Biochemist: The target is an XRE family DNA-binding transcriptional regulator from Bacillales, possibly just one domain: MKRRNWLIDLRCSKGLTQEKAAKLAGVERSTYTKAENGSSIAVKTAKKIAVALECDWTLFFESKCDKIGQKTA

The starting design is an 86-residue minibinder: PPFTLTIIAIRDSEDEYTIYGRLTVEGRTYTFRVTASRSRIRHALFEAIGDILEKVFPGQEGSEDAARLTQRIFDEARRLHDEAIQ

Predicted starting complex, target first:
């Protein structure tokens, strides 16, 4: 499981705790924590968090910043 | 299979791409059409798929399986986009 460090950094840059970020997004605290820890999430959840933190929700589904299609068999 | 995602057709003009696609998931088939510049077309594709998946998996907190399937669908969308447009 790969943590979403970009999300952690974004939240911290806004001075928010996980609890406050979850409350702002209107999601459960455990749901928010799982999102930071790299768990798969629903599109609606990604959109709620993205509105709260003012980012692009598609980043949750582009979490690997490696070149697309690069694979090492 | 748990889903099928297909690019039916791609049209290009000077500065824009149009993707016609089809997603079959949970026994239902959805078609979509997106148009954007080359630099924005993947984001447009993700938005169209996201809109469909919100209808397929409403109320998300109770299903980690739905969330994992969602990620696989976006991974396939990226692969298809990269194969067809890159």

Where do they meet?

Structural biologist: Two binder helices cover a target patch formed by V43, W57 and F61, all contacted by binder F74. Around it, binder R42 pairs with target E62, binder D51 and E54 with target K47, and binder E64 with target K34. Every structure and replacement effect here is inferred from computation, not measured.

Biochemist: With that as the template, are F46Y and E47V likely to reinforce the interaction?

Structural biologist: No, it is predicted to stay much as is, so the template stands. Binder position 46 keeps target T58 and E62 but loses F61, and V47 only grazes target W57. Binder R42's salt bridge also goes, at no evident net cost.

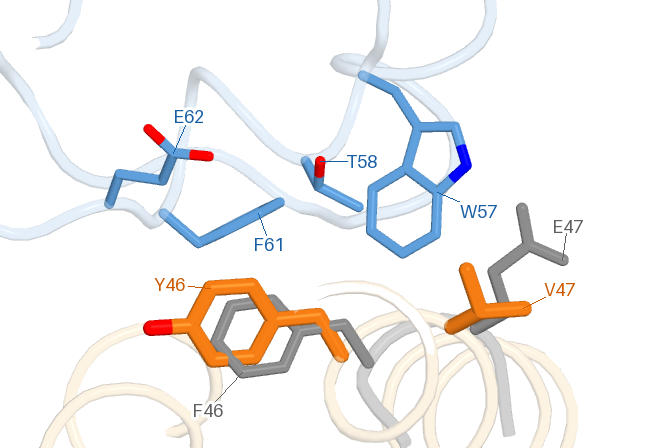
F46Y and E47V beside target W57, T58, F61 and E62, with old side chains gray, new ones orange and target residues blue. Here and below, any dashes link polar atoms that lie close in one sampled model; the text follows the consensus of the predictions, so the two can differ.

Biochemist: Would E54Y with T70Y be a gain or a loss for binding?

Structural biologist: A large predicted loss, with no reliable placement of the binder. In the template, E54 bridges to target K47 and T70 rests against target F61. Lost charge or added bulk could be responsible.

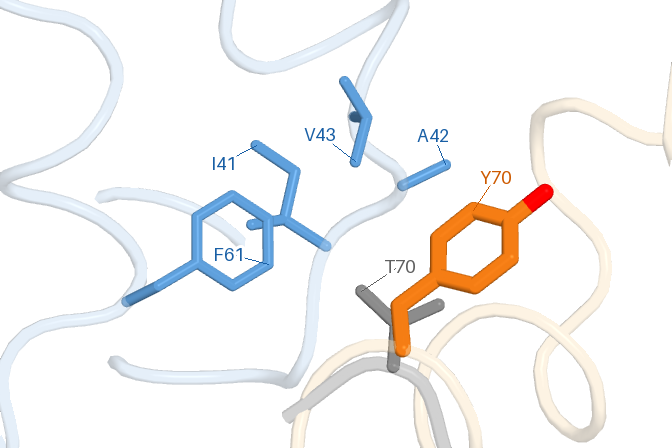
T70Y near target I41, A42, V43 and F61.

Biochemist: Do F46L and P58K make the binder less effective?

Structural biologist: No, it is predicted to be far more effective, and becomes the template. Leucine keeps only target T58, and loop position 58 has no lasting contact before or after. However, binder E61 now lies against target A42 and K44, while binder E64 loses its salt bridge. Removing proline may let the loop resettle, but neither replacement is isolated.

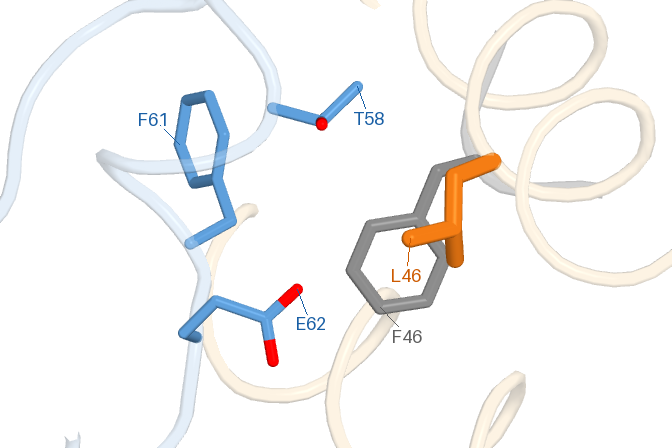
F46L beside target T58, F61 and E62.

Biochemist: Would a design with L46R and E64H lose grip?

Structural biologist: Yes, its modelled grip loosens greatly. R46 gains salt bridges to target E62 and D66, but binder R42 loses its own to E62, suggesting the arginines compete. Binder position 64 skims target K34 either way. New salt bridges need not mean a better interface.

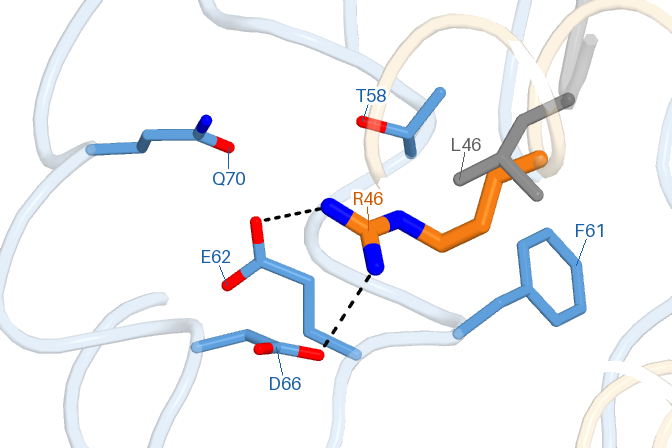
L46R with target T58, F61, E62, D66 and Q70.

Biochemist: Do R42K and Q71F make a better or a worse binder?

Structural biologist: A far worse one, by prediction. Lysine keeps the charge but not the bridge to target E62, perhaps for lack of reach. Phenylalanine still touches target F61, but its side chain cannot supply glutamine's hydrogen bond to that residue's backbone.

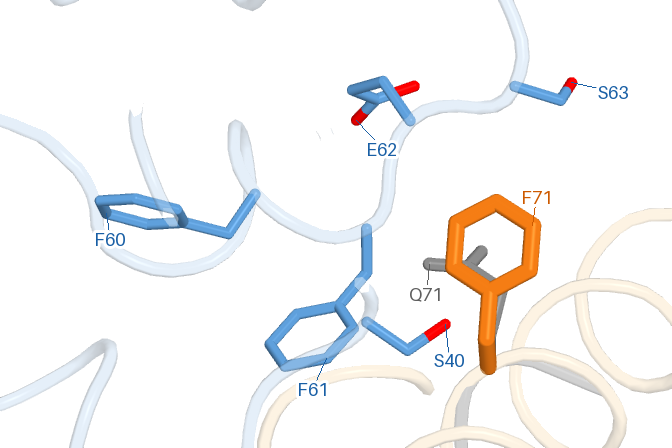
Q71F among target S40, F60, F61, E62 and S63.

Biochemist: Are D51S and F74H likely to strengthen the interaction?

Structural biologist: No, they are expected to undermine it badly. Serine gives up the salt bridge to target K47. Where F74 spans target V43, W57 and F61, the smaller, more polar histidine reaches only F61, probably a poor match for this hydrophobic patch.

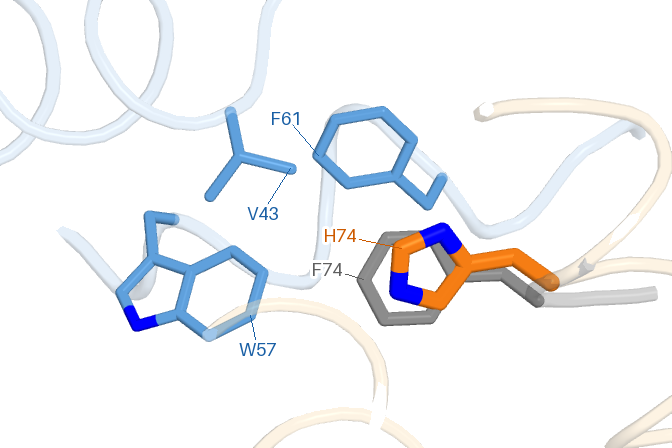
F74H against target V43, W57 and F61.

Biochemist: Would E47M with G50V be a gain or a loss?

Structural biologist: A large computed loss, leaving the binding arrangement uncertain. In the template, E47 leans on target W57, and G50 sits just off target V43 and W57. A branched valine may not fit where glycine lets the helix approach, though methionine could contribute.

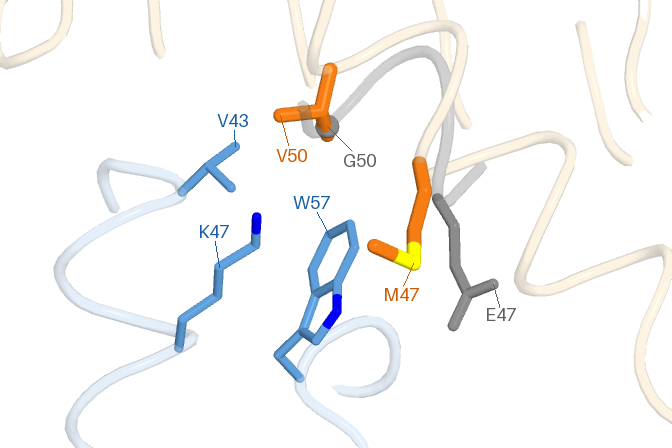
G50V and E47M near target V43, K47 and W57.

Biochemist: Do E54Q and R68S render the binder less effective?

Structural biologist: Yes, less effective in the prediction. Q54 still lies against target K44, but a hydrogen bond replaces the salt bridge to target K47. Binder position 68 only brushes target S40 either way, so the lost acidic charge seems the likelier cause.

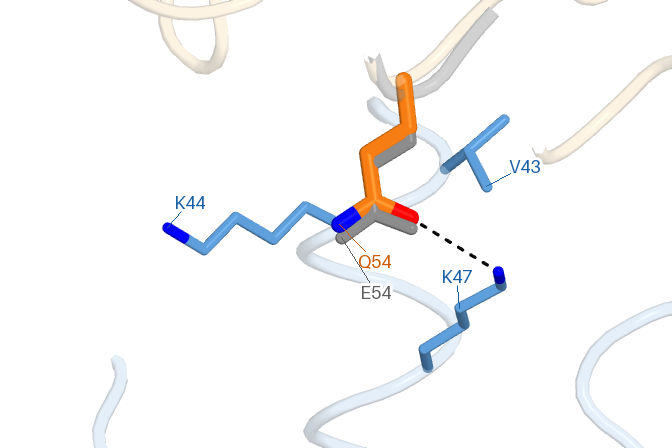
E54Q beside target V43, K44 and K47.

Biochemist: Would E26R with S63N loosen the grip?

Structural biologist: No, the predicted grip tightens, and this design becomes the template. Both positions are in binder loops with no persistent target contact, before or after, so the contacts do not explain the gain.

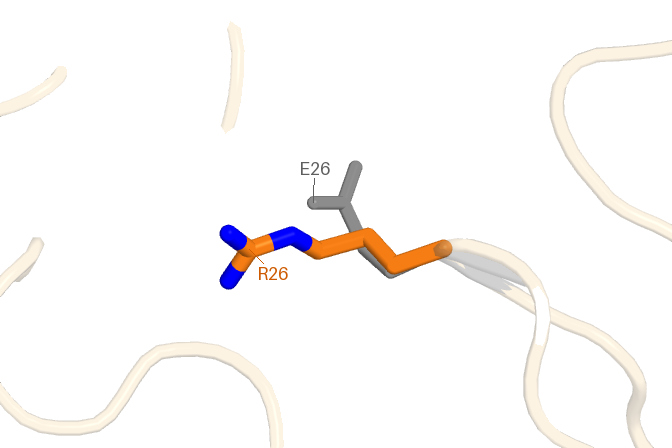
E26R, with no target residue close enough to draw.

Biochemist: Is the binder better or worse with R42Y and E61P?

Structural biologist: Much worse, as modelled. Tyrosine loses the salt bridge to target E62, and proline leaves target A42 and K44, possibly by constraining the loop. Binder R78 also trades its hydrogen bond to target F61's backbone for a bridge to target E62.

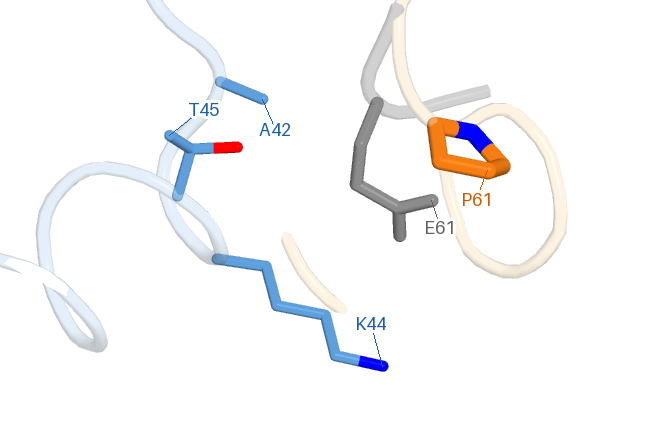
E61P near target A42, K44 and T45.

Biochemist: Is the interaction likely to be reinforced by E64V and F74Y?

Structural biologist: No, it is predicted to be severely undermined, and no dependable complex emerges. Template E64 hardly meets target K34, whereas F74 sits on the hydrophobic patch. An added hydroxyl may be hard to accommodate there, but the valine cannot be excluded as a cause.

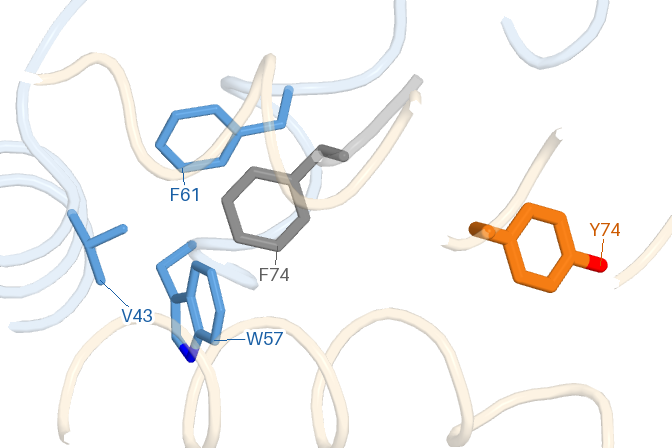
F74Y laid onto the template's pose, with target V43, W57 and F61.

Biochemist: Would L46Y with R68E be a gain or a loss?

Structural biologist: Neither, by prediction, so the template stays. Y46 keeps target T58 and adds E62, and binder E68 gains a hydrogen bond to target S40. Binder E47 and R78 lose their packing against target W57 and E62, respectively, which may offset that.

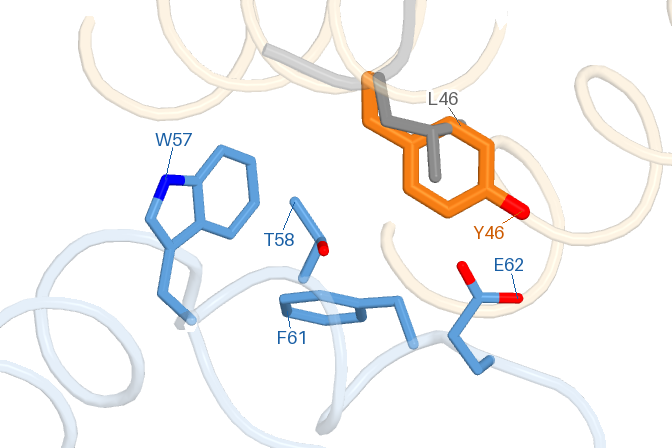
L46Y beside target W57, T58, F61 and E62.

Biochemist: Do L46V and R68K make binding less effective?

Structural biologist: No, it is expected to be about equally effective, and the template is unchanged. Valine meets target T58 as leucine does, and lysine, like arginine, only grazes target S40. Both replacements preserve the general chemistry.

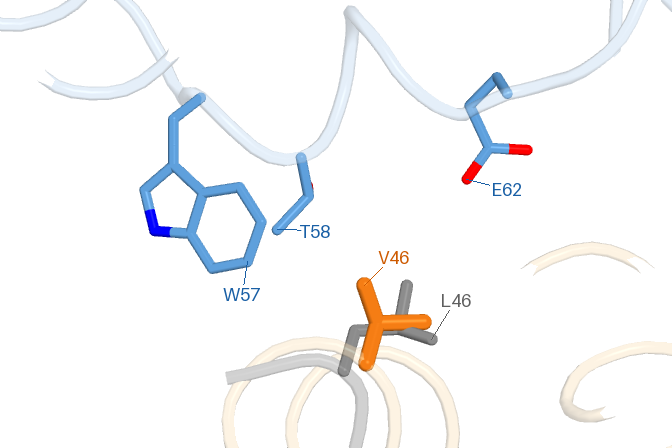
L46V beside target W57, T58 and E62.

Biochemist: Would a design carrying L46N and E47I lose grip?

Structural biologist: No, its computed grip stays about the same, and it is not carried forward. N46 still meets target T58 and I47 still meets target W57. The two positions swap polar and hydrophobic character, suggesting that neither contact demands one particular chemistry.

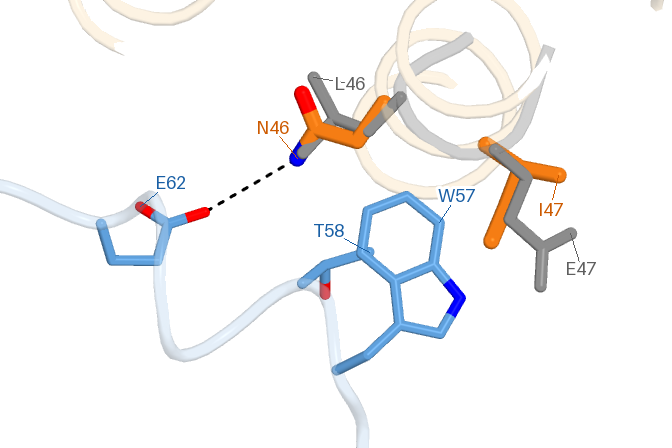
L46N and E47I with target W57, T58 and E62.

Biochemist: Do R42N and Q71N give a better or a worse binder?

Structural biologist: A far worse one in the prediction. N42 loses the bridge to target E62. N71 keeps an amide but is one carbon shorter, and touches target S40 instead of bonding to target F61's backbone. Reach probably matters as well as polarity.

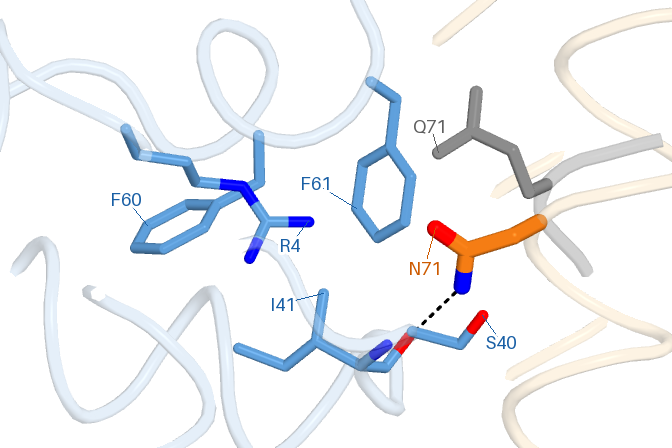
Q71N among target R4, S40, I41, F60 and F61.

Biochemist: Are E61F and F74L likely to reinforce binding?

Structural biologist: No, predicted binding weakens sharply. Binder position 61 keeps target K44 but loses A42, while leucine keeps target W57 and F61 but loses V43. New contacts from the binder's first helix apparently fail to compensate. Hydrophobicity alone may not substitute for the ring's shape at 74.

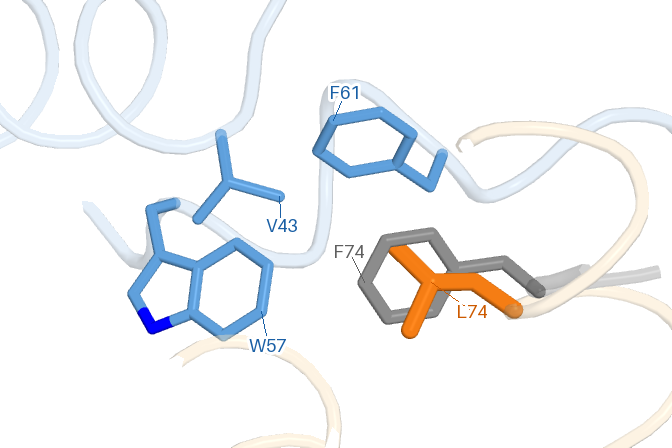
F74L against target V43, W57 and F61.

Biochemist: Would E61I with D75E be a gain or a loss?

Structural biologist: A large modelled loss. Isoleucine loses target A42 and removes a negative charge beside target K44. Binder position 75 loses its faint touch on target F61, and binder Q71 shifts its hydrogen bond from that residue to target S40. Either disturbance could matter.

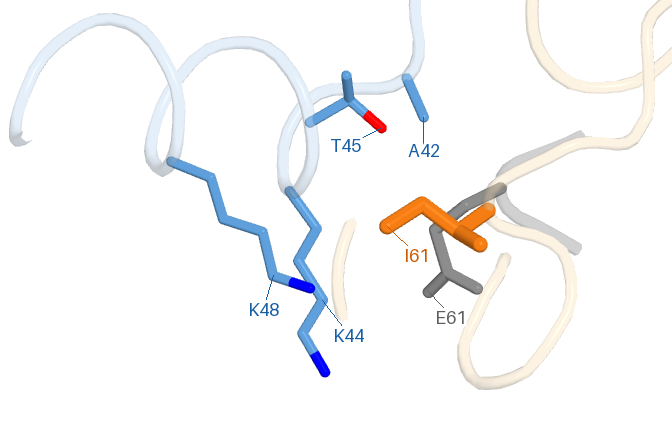
E61I near target A42, K44, T45 and K48.

Biochemist: Do E61R and E64D render the binder less effective?

Structural biologist: Yes, far less effective, by prediction. Arginine leaves target A42 and K44, plausibly repelled by the lysine, and the shorter D64 loses even a glancing contact with target K34.

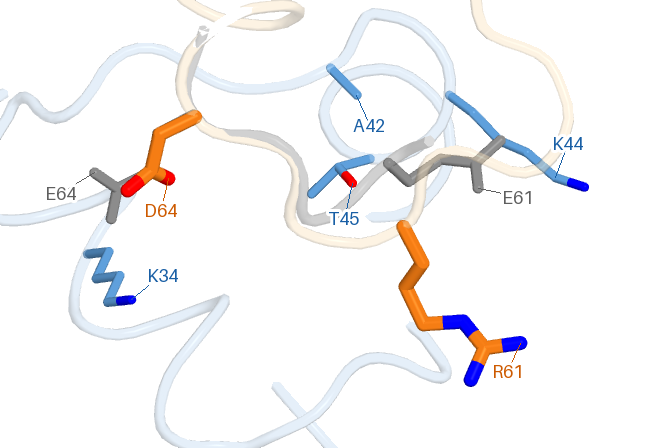
E61R and E64D with target K34, A42, K44 and T45.

Biochemist: Which design is best overall?

Structural biologist: The template carrying F46L, P58K, E26R and S63N, predicted to bind far better than the start, with a confidently modelled interface: PPFTLTIIAIRDSEDEYTIYGRLTVRGRTYTFRVTASRSRIRHALLEAIGDILEKVFKGQEGNEDAARLTQRIFDEARRLHDEAIQ

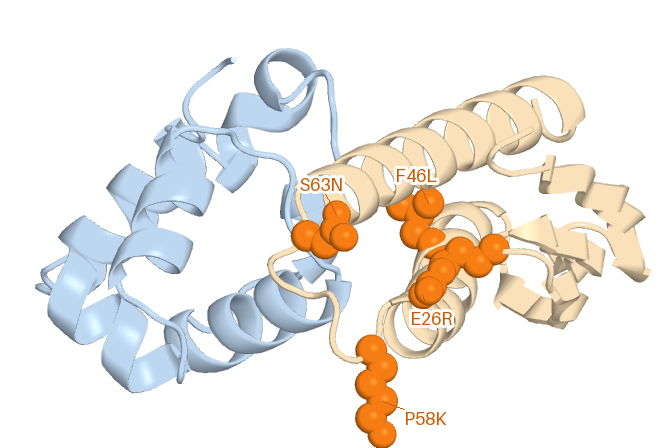
The final complex, with the target pale blue, the binder pale orange and side chains that differ from the start as orange spheres.

Biochemist: What does this target want from a binder?

Structural biologist: The replacements come in pairs, so individual preferences are inferences. At the centre, the predictions favor binder F74 across target V43, W57 and F61, and a Q71 long enough to hydrogen-bond to target F61's backbone, supported by binder T70 and R78. Around that, they favor binder R42 facing target E62, acidic D51 and E54 facing target K47, and binder E61 against target A42 and K44.

Binder positions 46, 47 and 68 accept varied side chains, and loop replacements away from the target can help. The predictions disfavor designs that add bulk at binder positions 50 or 70, put arginine at 46 beside R42, or replace R42, E61, Q71 or F74. Every design replacing binder E64 also fares poorly, so its faint contact does not show that it is free to change.